Target, a sigma factor from Actinomycetes (possibly just one domain of it): MADRAIFQDFVVARSDRLLRFAYLLTHDWATAEDLLQESLAKAWFAWPGIDEPEAYVRRVLITTYTGVPVANSENPTDIALNCGY
Starting binder, an antibody Fv given as heavy then light chain: VH: DVQLQESGPSLVKPSQTLSLTCSVTGDSIEYSTWSWIRKFPGNRLEYMGFVIYETNTGYNPSLKSRISITRDTSKNQYYLDLNSVTTEDTATYYCANDENYYWGQGTLVTVSA VL: DIVLTQSPATLSVTPGNSVSLSCRASQSVSNHLHWYQQKSHESPRLLIKYATTRESGIPSRFSGSGSGTDFTLSINSVETEDFGMYFCQQGYNLPFTFGGGTKLEIK

Predicted complex (target, then binder):
Amino acid sequence: MADRAIFQDFVVARSDRLLRFAYLLTHDWATAEDLLQESLAKAWFAWPGIDEPEAYVRRVLITTYTGVPVANSENPTDIALNCGY
Amino acid sequence: DVQLQESGPSLVKPSQTLSLTCSVTGDSIEYSTWSWIRKFPGNRLEYMGFVIYETNTGYNPSLKSRISITRDTSKNQYYLDLNSVTTEDTATYYCANDENYYWGQGTLVTVSA
Amino acid sequence: DIVLTQSPATLSVTPGNSVSLSCRASQSVSNHLHWYQQKSHESPRLLIKYATTRESGIPSRFSGSGSGTDFTLSINSVETEDFGMYFCQQGYNLPFTFGGGTKLEIK
């Protein structure tokens, strides 16, 4: 829960840039807003283990847009997960 | 800490292809938006286009099918190709990161016979 | 394409005085209007993003206002380092477009 509050602060601080990135992917503001909302929901569940959160969310935006599943564990750009459950 | 540096020829003949490289240091290009912007004589700026990930691109319609923006993540570089140039393409060309508003130093390209 | 019209084209000012630069959009860009400064032989530098938000490291004498179609960049007590070109840019509709610029010069 505390880690999730930090996530919300991160999103508020970055939302303009993330929405712009989504707009450049989708070329449509309404689609971009929907994409961002879906991607942030996915990032919410992974948040406690994210090392580079903005890069992770941008990766989630791309993979959600293309339909390629987001890996939930380690890879070159993945974050080692430390689940606070 | 992100730095962008344009490189390529300073002189190109009409009808040839203008090819520029942007070398990026201090961050990976993989999950960011990378753009080209040019400044004509007389201080007019034009947003040329961008590339995100792999091959997702958006181009200024004024450039029609003459423009191609590509990238190579293994070299951390992205590229501009502008085909069939004329003297009207003489400008200073900048590479830029769209999310953090960083610009390279710019490179003047002159198109002349 | 959204046309941004900047006025005046040239603004002559004595250091210490305050100025306002105008940018008018041909259609609404909401708050997606950004202001850049470009000095001779330098790259553009972001001053104000999203109409009103000053970028980190930009002096407080710079401020932005407006929304929709009418935007203003204000410089209180102009300093000699402020002379140069000022551009507005809209990031609302592709292709993104720039205004024609205002040259701020010493009077």

Sigma factors are the subunits that guide bacterial RNA polymerase to its promoters. The effects on binding below are estimates from modeled structures, and nobody has tested them at the bench. Antibody residues are numbered straight along each chain as shown, not in an antibody scheme such as Kabat.

The site is mostly helical. One stretch supplies D16, R17, R20, F21, Y23, L24, L25 and W29, with H27 in a loop, and another supplies R58, R59, I62, Y65 and T66. So the antibody faces a greasy strip centered on L24, bordered by arginines.

In the starting model, heavy F50 and I52 cover the leucines, heavy Y31 lies over R58, R59 and I62, and heavy D98 pairs with R20. On the light side, L94 and F96 cover Y23 and L24, H32 and Y92 meet W29, and Y50 reaches D16. Each design below is compared with the running best, which at first is the starting antibody.

### Light F96M

Light F96, in CDR-L3, sits against target residues R20, Y23 and L24. This mutation swaps its aromatic ring for a flexible, still greasy chain.

Under F96M, predicted binding to the target is about unaffected. M96 still touches R20 and L24 but gives up Y23, and heavy D98 loses its contact with L24. Probably one hydrophobic side chain stands in for another here. The running best stays the starting antibody.

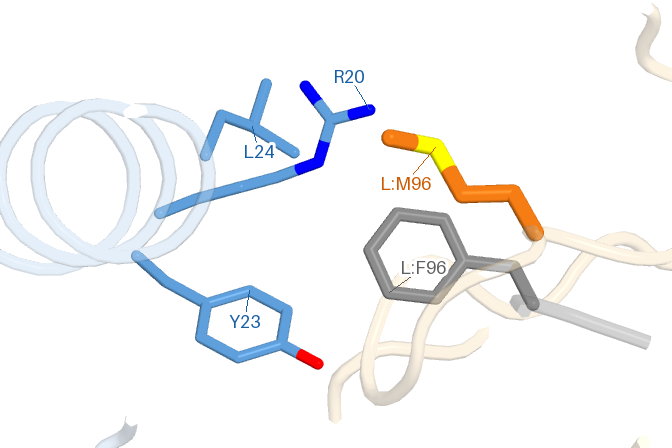
Light F96M with target residues R20, Y23 and L24; the old side chain is gray, the new one orange and the target blue. In every panel, a dashed line is a polar contact in that particular model; the discussion ignores those that don't recur across predictions.

### Light Q89Y with light L94I

Both mutations are in CDR-L3. Q89 only grazes R20. L94 does more: its backbone hydrogen-bonds to Y23, and its side chain lies against Y23, L24 and H27.

Once the pair is made, the interaction with the target is predicted to be preserved, roughly as in the running best. I94 keeps the backbone bond and the contacts with Y23 and H27 but drops L24, while Y89 still only grazes R20. Elsewhere, heavy D98 and N100 lose hydrogen bonds to R20 and R17, and the backbone of light G91 gains one to R20. Leucine and isoleucine are similar in size and greasiness, which may be why little changes. Neither mutation is carried forward.

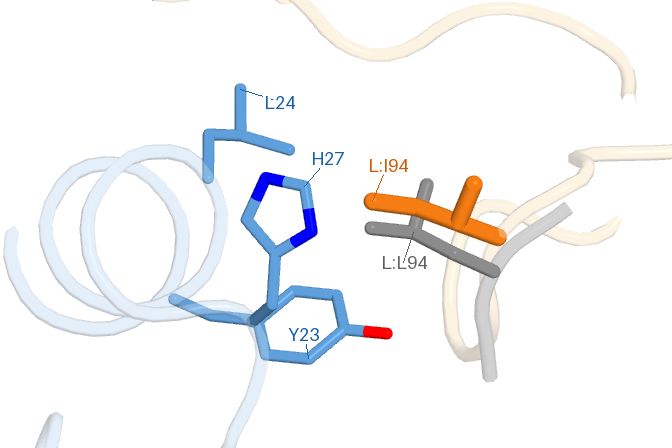
Light L94I beside target residues Y23, L24 and H27.

### Light G91K

Light G91 is a CDR-L3 glycine lying close to R20 and W29, with only slight contact to either. The mutation puts a long, positively charged side chain there.

Per the model, binding after G91K moves sharply downward relative to the running best. The lysine can't be placed with any confidence, so there are no new contacts to read. A likely reason is that a bulky positive chain has little room or welcome next to R20. The glycine stays.

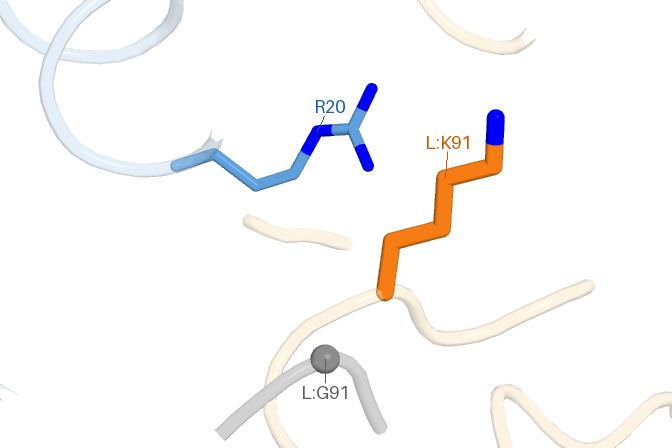
Light G91K near target residue R20.

### Light F96L

Back to light F96, which touches R20, Y23 and L24. This time the replacement is leucine, greasy but smaller than phenylalanine.

Under F96L, binding to the target is predicted to be much the same. L96 has only light contact with R20 and L24, and heavy D98 again leaves L24, while the backbone of heavy T57 picks up a hydrogen bond to H27. As with methionine, the site seems to accept a smaller hydrophobic residue here without gaining from it. F96 remains.

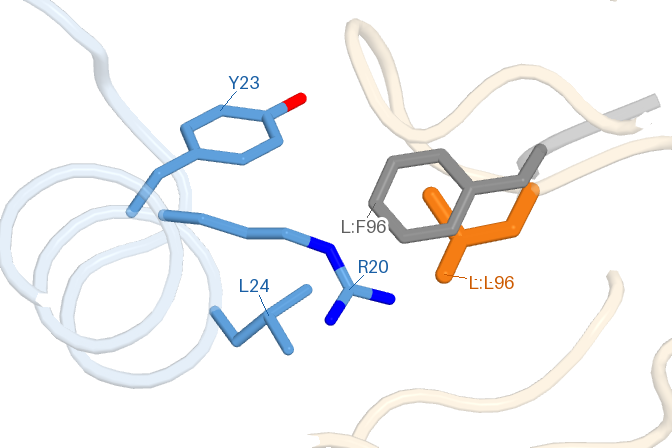
Light F96L with target residues R20, Y23 and L24.

### Heavy S32D with light Y92I

Heavy S32, in CDR-H1, hydrogen-bonds to R58. Light Y92, in CDR-L3, lies against W29, and its backbone bonds to Y23 and W29. One mutation adds a negative charge and the other removes an aromatic ring.

Once both are made, the interaction with the target is, by prediction, preserved about as in the running best. D32 forms a salt bridge with R58, as opposite charges should. I92 stays on W29 but loses the bond to Y23. Heavy D98 also turns toward R58, giving up its backbone bond to R20 and its contact with L24. The new charge pairing may simply be offset by those losses, and the pair can't be split into separate effects. Neither is kept.

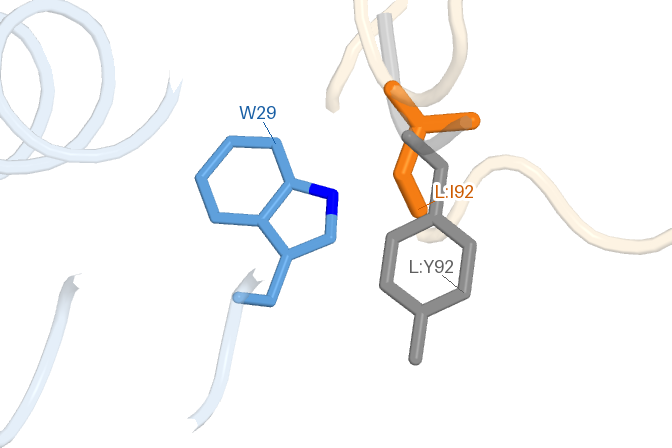
Light Y92I against target residue W29.

### Heavy I52Y

Heavy I52, in CDR-H2, is buried among F21, L24 and L25. The mutation replaces a compact greasy side chain with a larger ring carrying a hydroxyl.

Per the model, binding after I52Y moves downward relative to the running best. The tyrosine has no dependable position, so its contacts are unknown. The extra bulk probably doesn't suit a spot that isoleucine already fills. I52 stays.

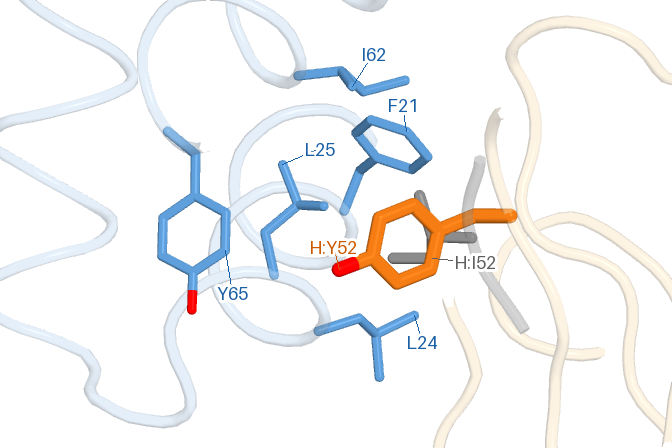
Heavy I52Y with target residues F21, L24, L25, I62 and Y65.

### Heavy F50Q

Heavy F50, also in CDR-H2, rests on L24. Glutamine is polar and has no ring, so this mutation takes grease away from a greasy neighbor.

Under F50Q, predicted binding to the target is better. That isn't obvious from the contacts: Q50 only skims L24 and H27, and light F96 loses touch with R20, though heavy Y101 now reaches that arginine. Nothing there clearly accounts for the gain. F50Q joins the running best.

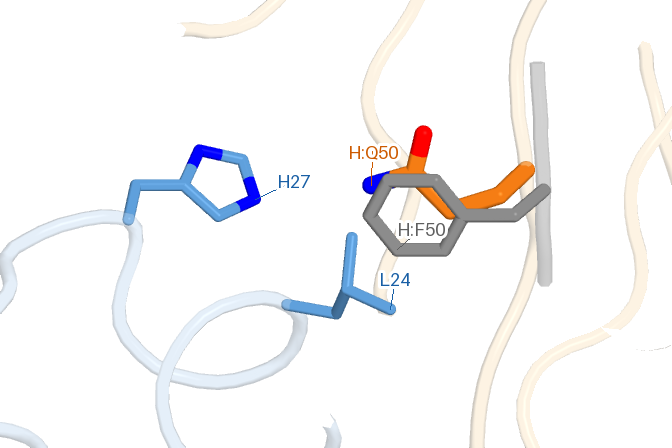
Heavy F50Q beside target residues L24 and H27.

### Heavy Y31R

Heavy Y31, in CDR-H1, covers R58, R59 and I62, and its backbone hydrogen-bonds to R58. The mutation trades the ring for a positive charge.

Once Y31R is made, the interaction with the target is predicted to be badly undermined. The new arginine has no reliable placement. Like charges repel, so a positive side chain facing both R58 and R59 is a plausible culprit. Y31 is retained.

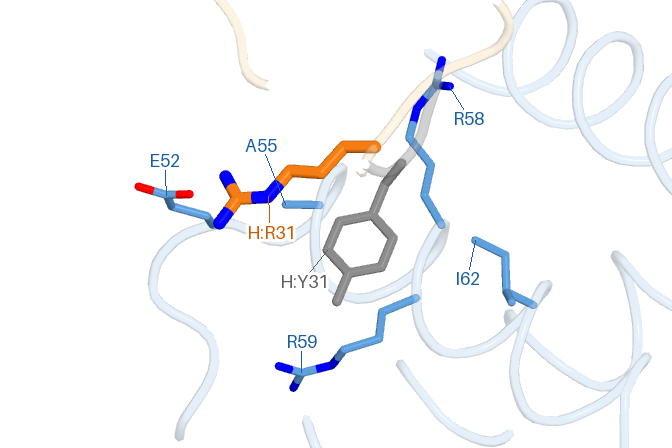
Heavy Y31R laid onto the earlier design's pose, with target residues E52, A55, R58, R59 and I62.

### Heavy D98E

Heavy D98, in CDR-H3, touches L24 and makes a backbone hydrogen bond to R20. The starting model also showed a salt bridge to R20, but the running best's model does not. Glutamate keeps the negative charge on a longer side chain.

Per the model, binding after D98E moves upward relative to the running best. E98 keeps both contacts and has a salt bridge with R20. The extra length probably helps the acid meet the arginine. D98E is carried forward alongside F50Q.

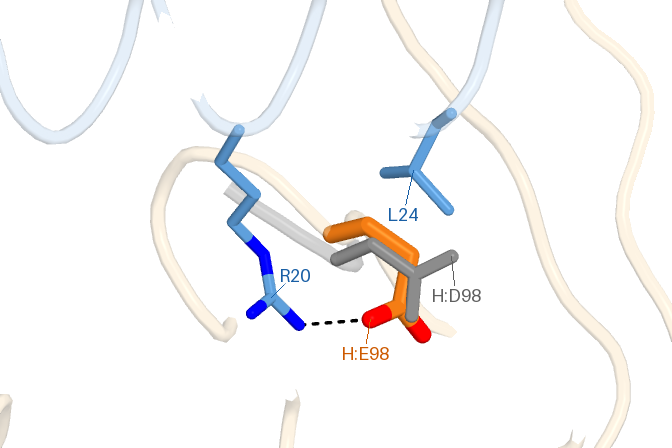
Heavy D98E with target residues R20 and L24.

### Heavy T33Y

Heavy T33, in CDR-H1, is a small residue against L24. Tyrosine brings a ring and a hydroxyl to the same place.

Under T33Y, binding to the target is predicted to be worse, even though the mutation looks productive locally: Y33 hydrogen-bonds to R20 and lies against R20 and L24. The cost shows up next door. E98 loses both its backbone bond and its salt bridge to R20 and pairs with R58 instead, while S32 loses its bond to R58. The larger residue seems to displace a better partner for R20. T33 stays.

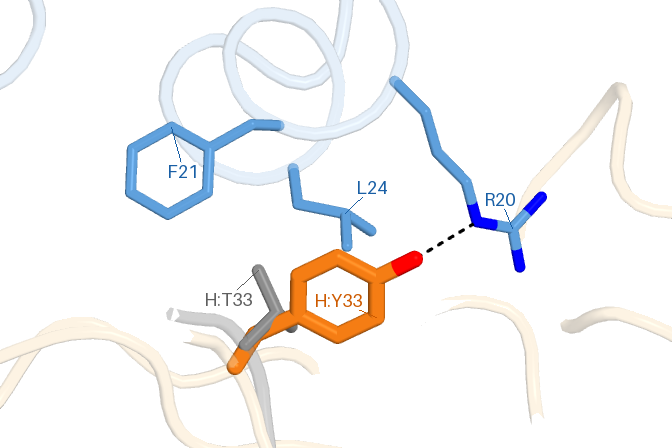
Heavy T33Y with target residues R20, F21 and L24.

### Heavy Q50R with light Y92L

Heavy Q50, now part of the running best, sits on L24. Light Y92 lies against W29 and has backbone bonds to Y23 and W29. The mutations put a positive charge at the first position and a greasy, non-aromatic chain at the second.

Once the two are made, the interaction with the target is, per the prediction, severely undermined. Neither new side chain can be placed with confidence, so the contacts don't explain the drop, and the blame can't be divided between them. Neither is kept.

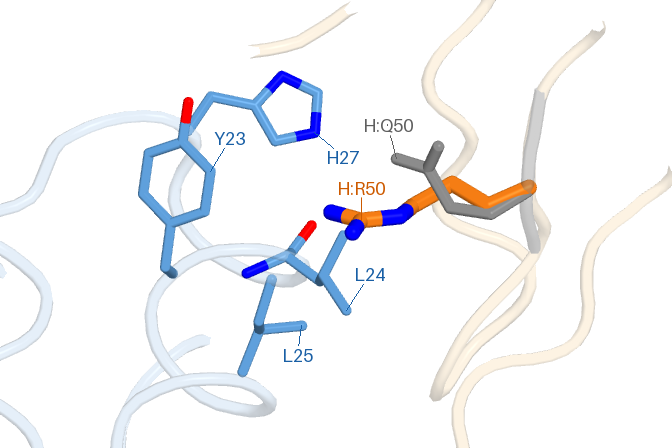
Heavy Q50R laid onto the earlier design's pose, with target residues Y23, L24, L25 and H27.

### Heavy Y31M

Heavy Y31 comes up again, with its backbone bond to R58 and its ring against R59 and I62. Methionine is uncharged, flexible and greasy.

Per the model, binding after Y31M moves neither up nor down to any real extent relative to the running best. M31 keeps the backbone bond and touches R58, R59 and I62. Some contacts farther off are lost, including heavy N56 with L25 and light Y50's bond to the backbone of D16. An uncharged side chain that can lie along I62 is apparently enough here. Y31 stays.

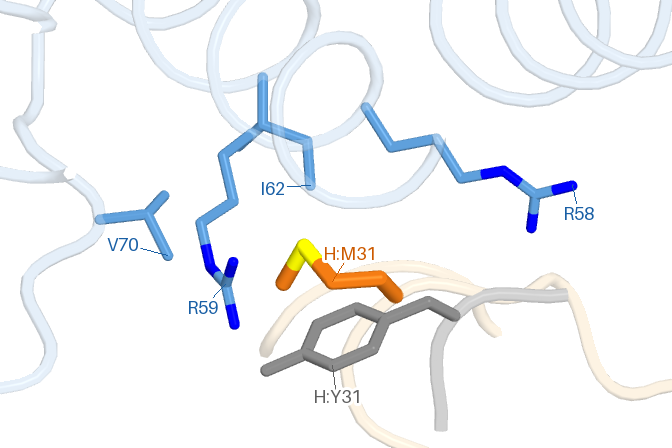
Heavy Y31M with target residues R58, R59, I62 and V70.

### Heavy S32Q with heavy E99K

Heavy S32 hydrogen-bonds to R58, and heavy E99, in CDR-H3, lies against F21. One mutation lengthens a polar side chain, and the other turns a negative charge positive.

Under this pair, predicted binding to the target is worse. Q32 merely brushes F21 and R58, and K99 ends up against R58, where two positive charges should be uncomfortable. The backbone bonds from Y31 to R58 and from E98 to R20 are lost as well. The lysine is a reasonable suspect, but the pair doesn't isolate it. Both originals remain.

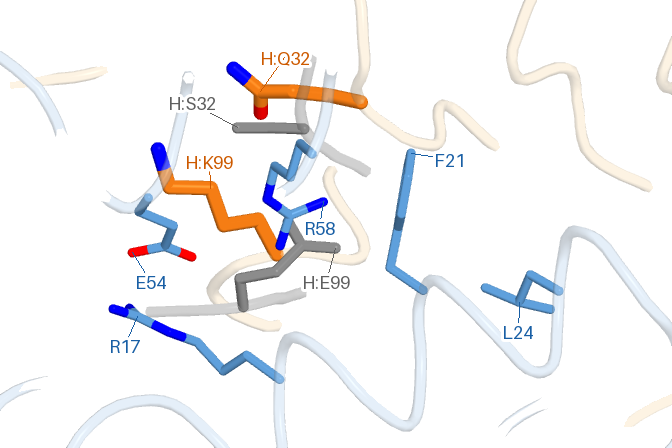
Heavy S32Q and E99K with target residues R17, F21, L24, E54 and R58.

### Heavy E99D with light Y92R

Heavy E99 is still against F21, and light Y92 still sits on W29 with backbone bonds to Y23 and W29. Here the acid gets shorter, and the tyrosine becomes a positively charged arginine.

Once both are made, the interaction with the target is predicted to be strengthened. D99 moves from F21 to R58 and forms a salt bridge with it, a natural match of charges. R92 keeps all of Y92's contacts. The salt bridge is the visible change, but the two mutations weren't tried apart, so the credit is shared. Both join the running best.

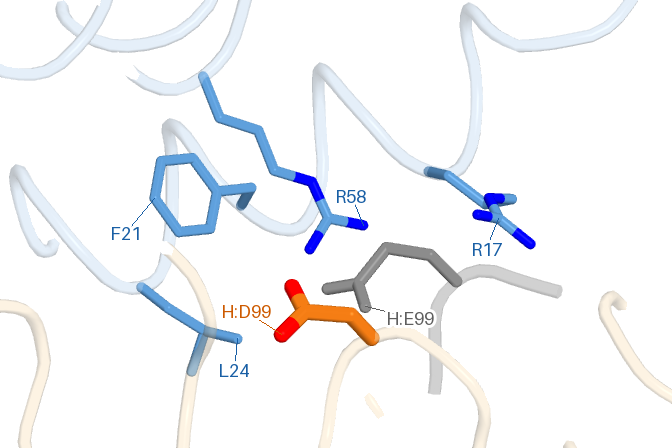
Heavy E99D with target residues R17, F21, L24 and R58.

### Heavy S32K

In the current running best, heavy S32 no longer bonds to R58 and just grazes F21 and R58. Lysine is longer and positively charged.

Per the model, binding after S32K moves upward relative to the running best. The contacts don't say why: K32 grazes the same two residues, and heavy N100 loses its hydrogen bond to R17. A positive charge near R58 wouldn't normally be a first guess, so this one is best left unexplained. S32K is carried forward.

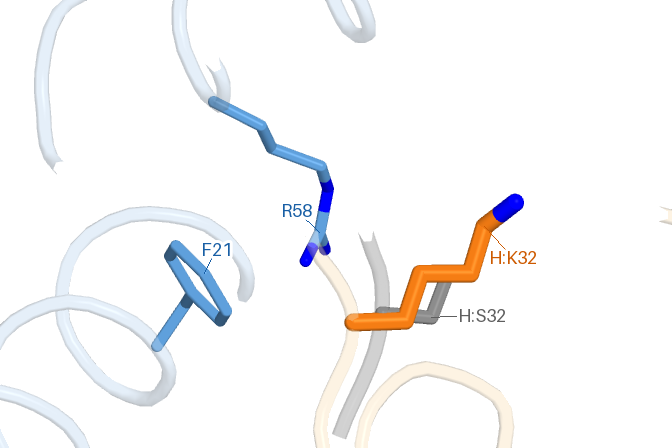
Heavy S32K near target residues F21 and R58.

### Heavy N56Y

Heavy N56, in CDR-H2, touches L25, and its side chain hydrogen-bonds to that residue's backbone. Tyrosine offers more surface but not the same amide group.

Under N56Y, binding to the target is predicted to be worse. Y56 reaches Y65 and T66 as well as L25, but the hydrogen bond to L25 is gone. Heavy Y53 also leaves L25, and light Y50 loses its bond to the backbone of D16. The added aromatic contact probably doesn't repay those polar losses. N56 stays.

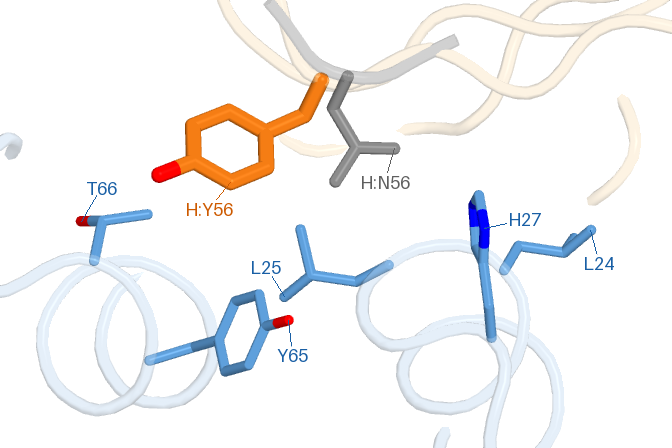
Heavy N56Y with target residues L24, L25, H27, Y65 and T66.

### Heavy N56Y with heavy N100D

The same N56Y mutation returns, removing the same bond to L25, now with a partner. Heavy N100, in CDR-H3, only skims R17, and aspartate gives it a negative charge.

Once both are made, the interaction with the target is predicted to be preserved, about as in the running best. Y56 makes the same contacts as before, while D100 forms a salt bridge with R17. Since N56Y alone is predicted to be worse, the new charge pair probably offsets its cost. N100D by itself remains untried, and neither mutation is kept.

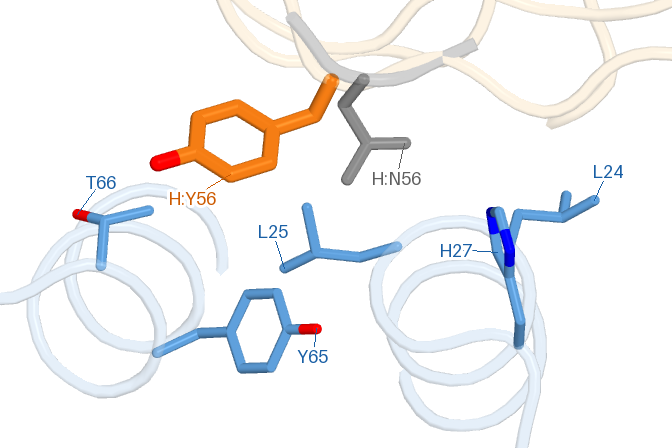
Heavy N56Y, from the design that also carries N100D, with target residues L24, L25, H27, Y65 and T66.

### Where it ends up

The overall best is the design carrying heavy S32K, F50Q, D98E and E99D plus light Y92R. Its binding is predicted to be far better than the starting antibody's, and its interface is modeled with confidence.

Final design, heavy then light chain: VH: DVQLQESGPSLVKPSQTLSLTCSVTGDSIEYKTWSWIRKFPGNRLEYMGQVIYETNTGYNPSLKSRISITRDTSKNQYYLDLNSVTTEDTATYYCANEDNYYWGQGTLVTVSA VL: DIVLTQSPATLSVTPGNSVSLSCRASQSVSNHLHWYQQKSHESPRLLIKYATTRESGIPSRFSGSGSGTDFTLSINSVETEDFGMYFCQQGRNLPFTFGGGTKLEIK

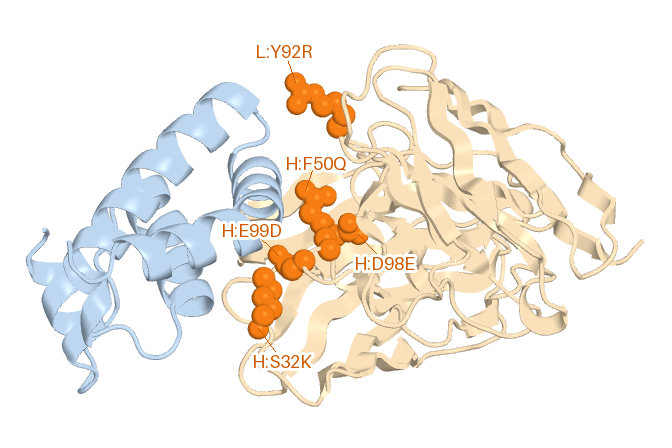
The whole final complex, with the target pale blue, the binder pale orange and the side chains that differ from the start as orange spheres.

### What this target wants from a binder

The predictions favor acids in CDR-H3 facing the target's arginines. Heavy 98 is the clearest case: glutamate beats aspartate and pairs with R20. Aspartate at heavy 99 pairs with R58, though its benefit is tied up with light Y92R. An acid at heavy 100 may help through R17, but that rests on one paired design.

Around the leucines, fit seems to matter more than extra surface. Heavy 52 favors isoleucine over tyrosine, and heavy 33 favors small threonine. Heavy 50 favors glutamine over phenylalanine, for no clear reason. Heavy 56 favors asparagine, which holds the backbone of L25. Light 96 accepts phenylalanine, methionine or leucine, and light 94 seems equally relaxed about leucine or isoleucine.

Heavy 31 wants an uncharged side chain over I62, either tyrosine or methionine, and light 91 wants to stay glycine. Positive charge is predicted to be very costly at both. That isn't a blanket rule, since the final design carries lysine at heavy 32 and arginine at light 92. So judge charge position by position, and avoid crowding E98 away from R20.